# Nanobody substitutions against a T9SS type A sorting domain-containing protein

The target was a T9SS type A sorting domain-containing protein from Chitinophagaceae.

Target sequence: MLDHVLNYPNPFTTRTTFWFDHNRPGQELQVNISIYTVTGKLVKTLRSTIISPGTRSNEVEWNGRDEYGSKIGRGVYIYRLSVRTSDGQQAHKMEKLYIL

Starting nanobody, numbered sequentially: QVQLVESGGGSVQAGGSLRLSCAASGYTDSILAMGWFRQAPGKEREGVAALLPEVRNTYYADSVKGRFTVSLDNAKNTVYLQMNSLKPEDTALYYCAANVEGGDDATDAGAYDYWGQGTQVTVSA

All structures and binding changes described here were computed, not measured in the lab.

## Ala33→Val, Glu54→Ile and Tyr59→Gln

Together, these substitutions gave a predicted gain. In CDR2, Glu54 had packed against the target's Met94, whereas Ile54 also reached Ile78, Glu95 and Lys96, plausibly because a nonpolar side chain suited that patch. Gln59 kept tyrosine's contact with target Thr39 but lost its hydrogen bond to the Val38 backbone, and CDR3 lost its hydrogen bonds to Thr39. Neither residue at CDR1 position 33 made steady contact. The credit could not be divided, and all three entered the baseline.

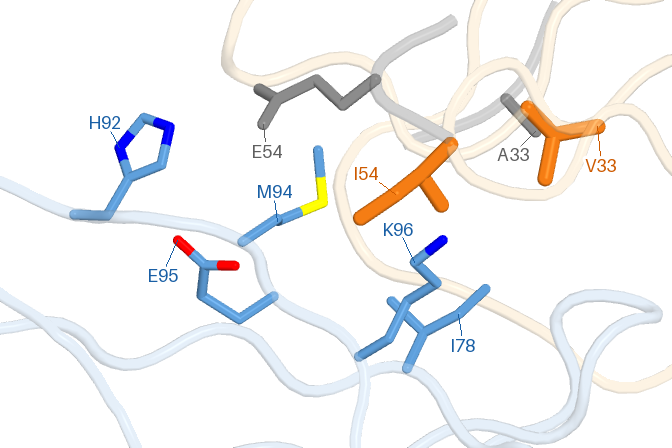
Glu54→Ile and Ala33→Val with target Ile78, Met94, Glu95 and Lys96, showing old side chains in gray, new ones in orange and target residues in blue. Each close-up shows one of several predicted models, with close polar atoms joined by dashes; the discussion ignores those that don't recur across predictions.

## Asp29→Trp, Glu101→Met and Gly102→His

This design ranked far worse and could not be placed reliably on the target. Asp29 in CDR1 had grazed target His92 and Met94. In CDR3, the Glu101 backbone had hydrogen-bonded to target Tyr36, and Gly102 had brushed Tyr36 and Gly40. Added bulk may have interfered, but no single substitution could be blamed.

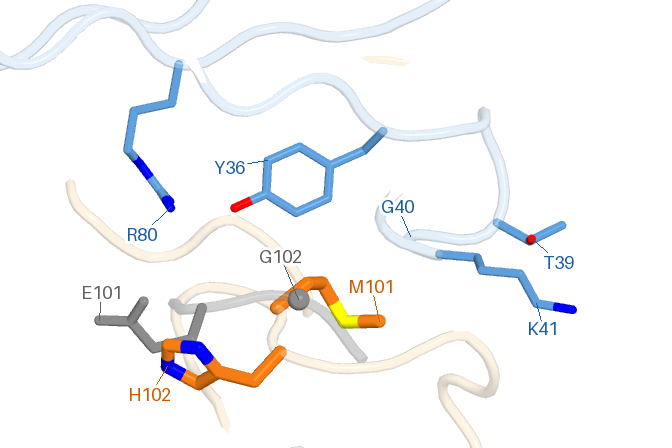
Glu101→Met and Gly102→His laid onto the baseline pose, with target Tyr36, Gly40 and Arg80.

## Ile31→Leu

Computed binding fell sharply, and no dependable pose emerged. Ile31 in CDR1 had made only slight contact with target Met94, which did not explain so large a response. Its branching may have helped shape the loop.

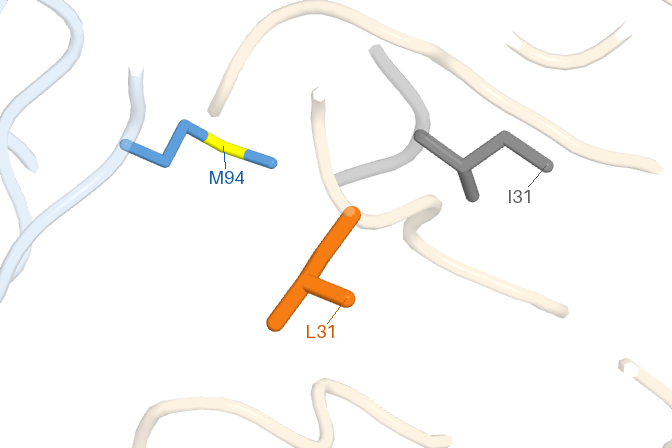
Ile31→Leu overlaid on the baseline pose beside target Met94.

## Asn57→His

The calculation strongly disfavored this substitution, leaving the binding mode uncertain. Asn57 in CDR2 had rested against target Val38, where a larger, rigid ring may have fitted poorly.

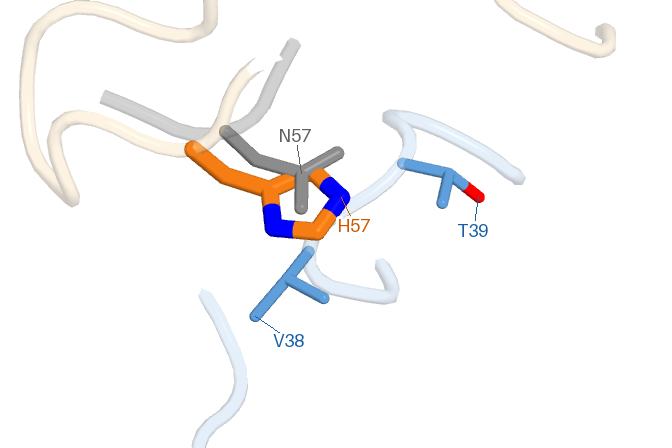
Asn57→His with target Val38 and Thr39.

## Leu52→Thr

A large predicted gain followed. Leu52 in CDR2 had packed against target Val38 and Thr39. Threonine gave up the Thr39 contact but still packed on Val38 and added a hydrogen bond to its backbone. A small polar residue probably suited this loop by satisfying an exposed backbone group. Although binder Glu101 lost its hydrogen bond to target Tyr36, this design became the baseline.

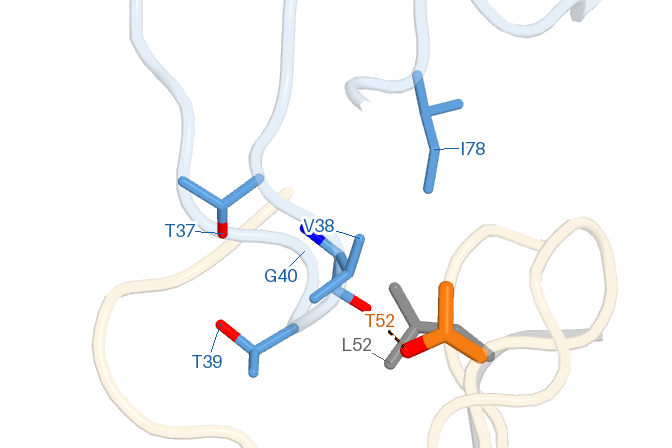
Leu52→Thr with target Val38, Thr39 and Gly40.

## Tyr27→Asp

Computed binding stayed about level. Tyr27 in CDR1 had no steady contact, while aspartate just reached target His92, and binder Ser30 gained a hydrogen bond to that histidine. These peripheral additions apparently mattered little, and the baseline stood.

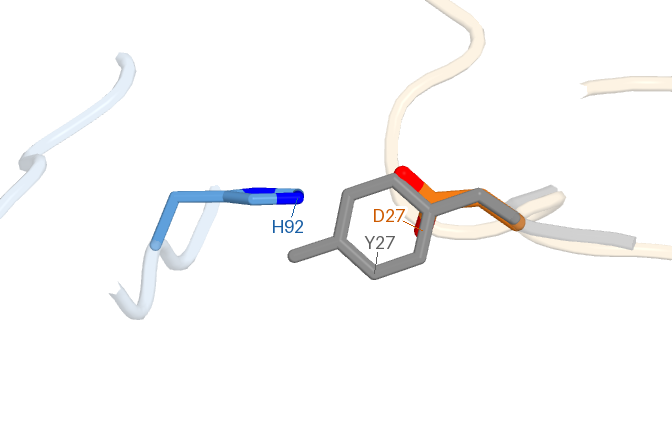
Tyr27→Asp near target His92.

## Ser30→Pro, Val100→Ile and Glu101→Arg

This combination was predicted to diminish binding greatly. Pro30 in CDR1 and Ile100 in CDR3 both kept their predecessors' backbone hydrogen bonds to target Arg80, and the proline added packing on His92 and Met94. Arg101 formed a backbone hydrogen bond to target Tyr36, which Glu101 had only grazed. The contacts did not account for the loss. Loop strain or positive charge near target Arg80 was possible, but neither was tested alone.

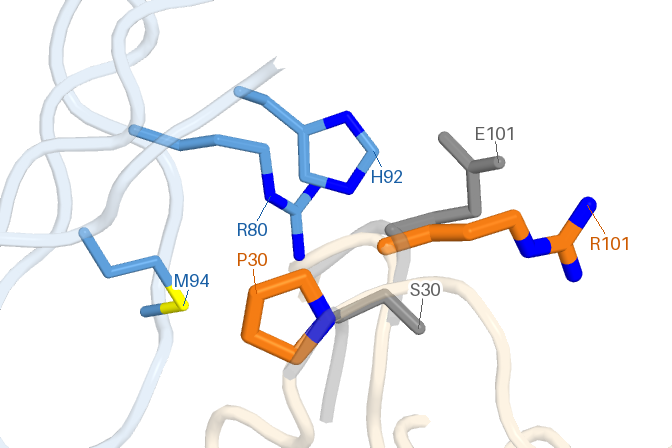
Ser30→Pro and Glu101→Arg with target Arg80, His92 and Met94.

## Val55→Ile

The design ranked worse. Like valine, Ile55 in CDR2 packed against target Val38, Ile78 and Lys96, and binder Gly103 even gained a backbone hydrogen bond to target Leu42. The contacts gave no clear cause, though valine may already have filled the available space.

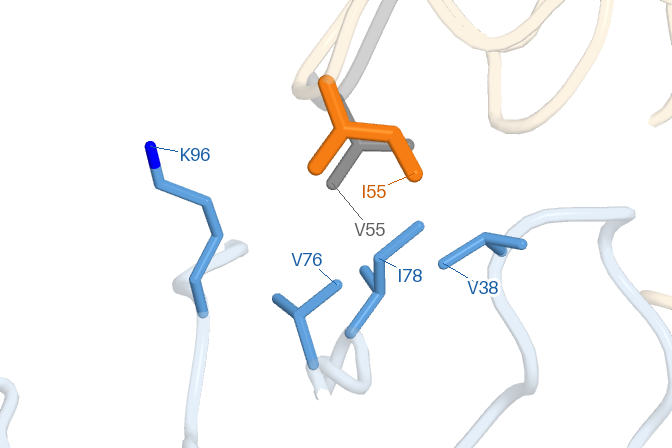
Val55→Ile among target Val38, Val76, Ile78 and Lys96.

## Gln59→Leu

The calculation was essentially indifferent. Both residues packed on target Thr39, suggesting that this CDR2 contact did not depend on polarity. Hydrogen bonds appeared elsewhere, to target His92, Tyr36 and Leu42, without improving the ranking, so Gln59 stayed.

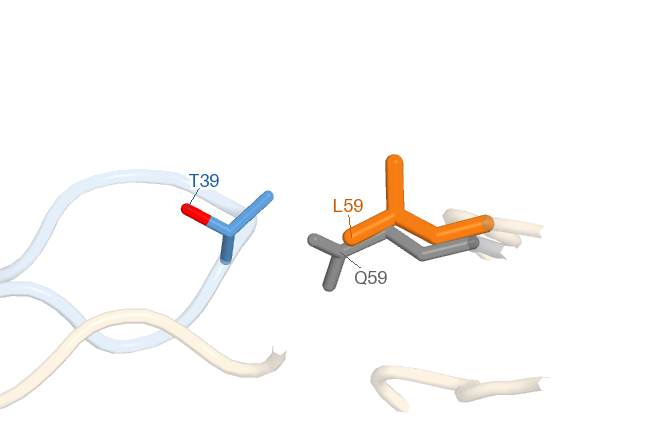
Gln59→Leu beside target Thr39.

## Asp29→Ser, Val33→Tyr and Asn57→Lys

These substitutions brought a large predicted loss, with no trustworthy pose. Binder Asp29 had lightly touched target His92 and Met94, Val33 had skimmed Thr39 and Gly40, and Asn57 had packed on Val38. Tyrosine or lysine could have crowded the target loop, the latter echoing histidine at position 57, but their effects were not separated.

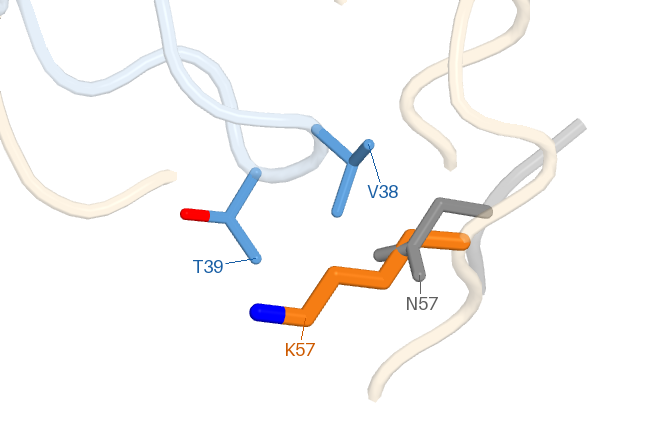
Asn57→Lys placed on the baseline pose, with target Val38 and Thr39.

## Val33→Ala

Restoring the original alanine sent computed binding steeply down and left the pose unresolved. Val33 had only brushed target Thr39 and Gly40, so it may have mattered more as support for the binder's own loops. Because the starting design had adopted a pose with alanine, this need seemed to depend on the other substitutions.

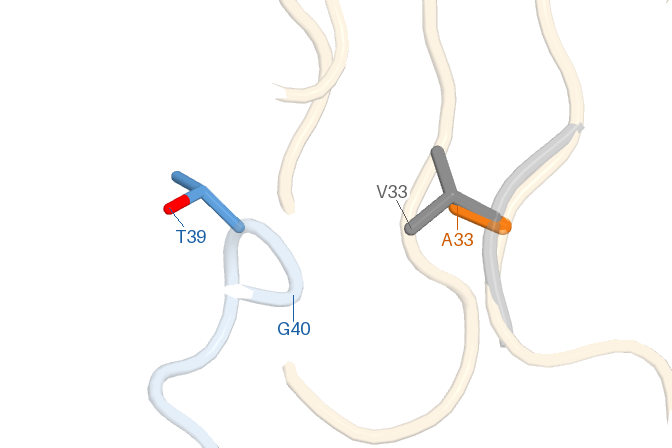
Val33→Ala superposed on the baseline pose near target Thr39 and Gly40.

## Gly103→Leu

This substitution was predicted to boost binding. Gly103 in CDR3 had made a backbone-to-backbone hydrogen bond with target Gly40, and Leu103 kept it while extending the pairing to Lys41. Since the new contact ran through the backbone, leucine may have helped by restricting a flexible loop. It was carried into the baseline.

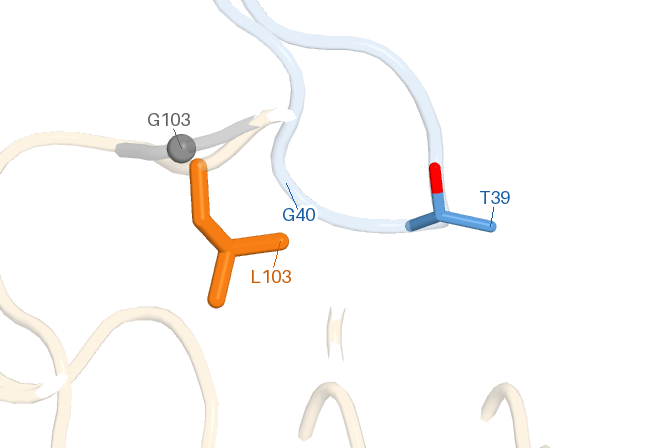
Gly103→Leu beside target Thr39 and Gly40.

## Val55→Pro

Proline was heavily disfavored by the calculation, which found no convincing pose. Binder Val55 had nestled against target Val38, Ile78 and Lys96. Proline may have disturbed both that fit and the CDR2 backbone, as it restricts rotation and lacks an amide hydrogen.

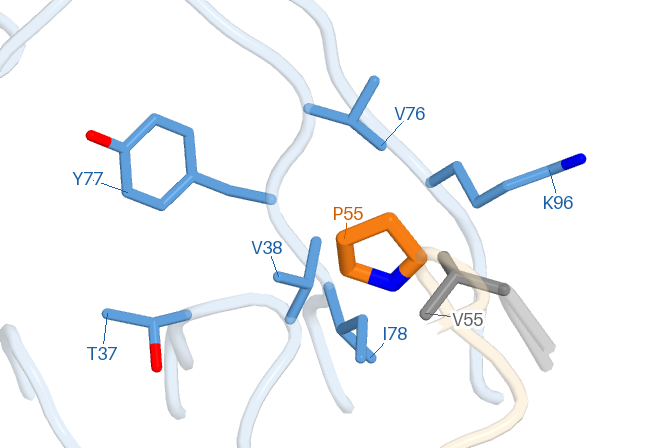
Val55→Pro laid onto the baseline pose, with target Val38, Ile78 and Lys96.

## Thr52→Tyr

The design ranked much worse, and its placement became uncertain. Binder Thr52 had both packed on target Val38 and hydrogen-bonded to its backbone. Tyrosine also carries a hydroxyl, but at the end of a bulky ring, probably too far out to do the same job.

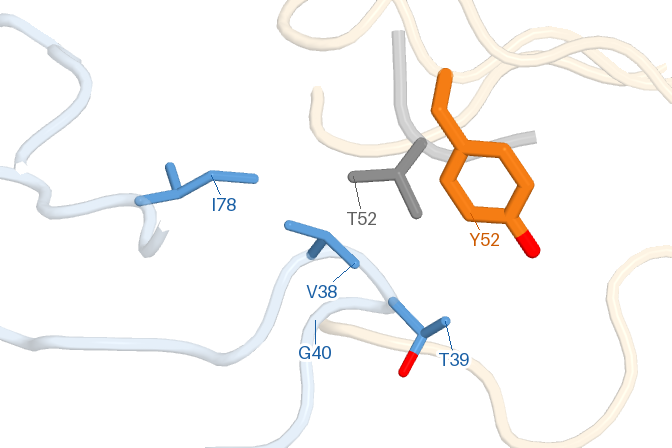
Thr52→Tyr with target Val38, Thr39, Gly40 and Ile78.

## Glu101→Gly

Predicted binding hardly moved. Glutamate and glycine alike made only marginal contact with target Tyr36, suggesting that this CDR3 side chain contributed little. The baseline kept Glu101.

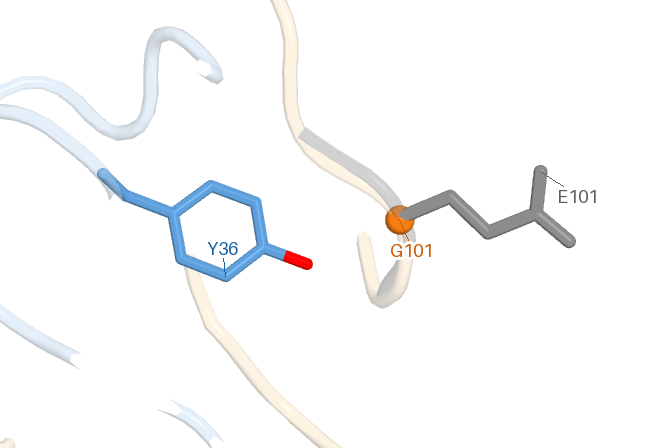
Glu101→Gly near target Tyr36.

## Leu32→Asn

Computed binding dropped severely, and the complex could not be modelled with confidence. Leu32 in CDR1 had packed against target Tyr36, Gly40 and Ile78. Asparagine is similar in size but polar, and was probably a poor match for this largely nonpolar surface.

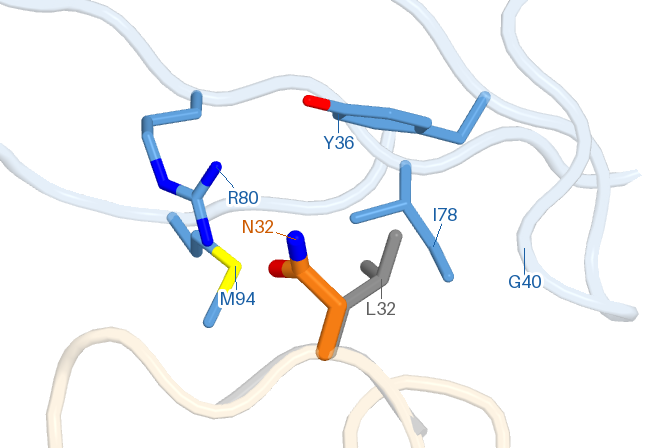
Leu32→Asn overlaid on the baseline pose, with target Tyr36, Gly40 and Ile78.

## The final design and what the predictions favored

The best design carried Ala33→Val, Leu52→Thr, Glu54→Ile, Tyr59→Gln and Gly103→Leu. It ranked far better than the start, with a confidently predicted interface.

Final sequence: QVQLVESGGGSVQAGGSLRLSCAASGYTDSILVMGWFRQAPGKEREGVAALTPIVRNTQYADSVKGRFTVSLDNAKNTVYLQMNSLKPEDTALYYCAANVEGLDDATDAGAYDYWGQGTQVTVSA

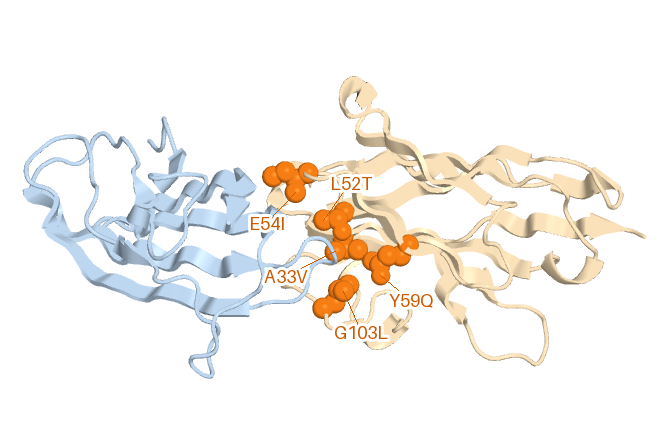
The final complex, with the target in pale blue, the binder in pale orange and side chains that differ from the start as orange spheres.

The predictions favored nonpolar side chains around target Ile78: binder Leu32, which also met Tyr36 and Gly40, Val55 against Val38 and Lys96, and Ile54 across Met94 to Lys96, although Ile54 was never tested alone. At the target's Val38 to Lys41 loop, they favored a small hydrogen-bonding threonine at binder position 52, compact Asn57 and backbone pairing from Leu103. The backbones of binder Ser30 and Val100 held target Arg80, and that of Asp29 held His92.

Binder positions 27, 59 and 101 tolerated the single substitutions tried, whereas Ile31 and Val33 were worth keeping despite their faint contacts. The predictions argued against rings at 52 or 57, a polar residue at 32, and isoleucine or proline at 55. Extra hydrogen bonds alone did not reliably signal a predicted gain.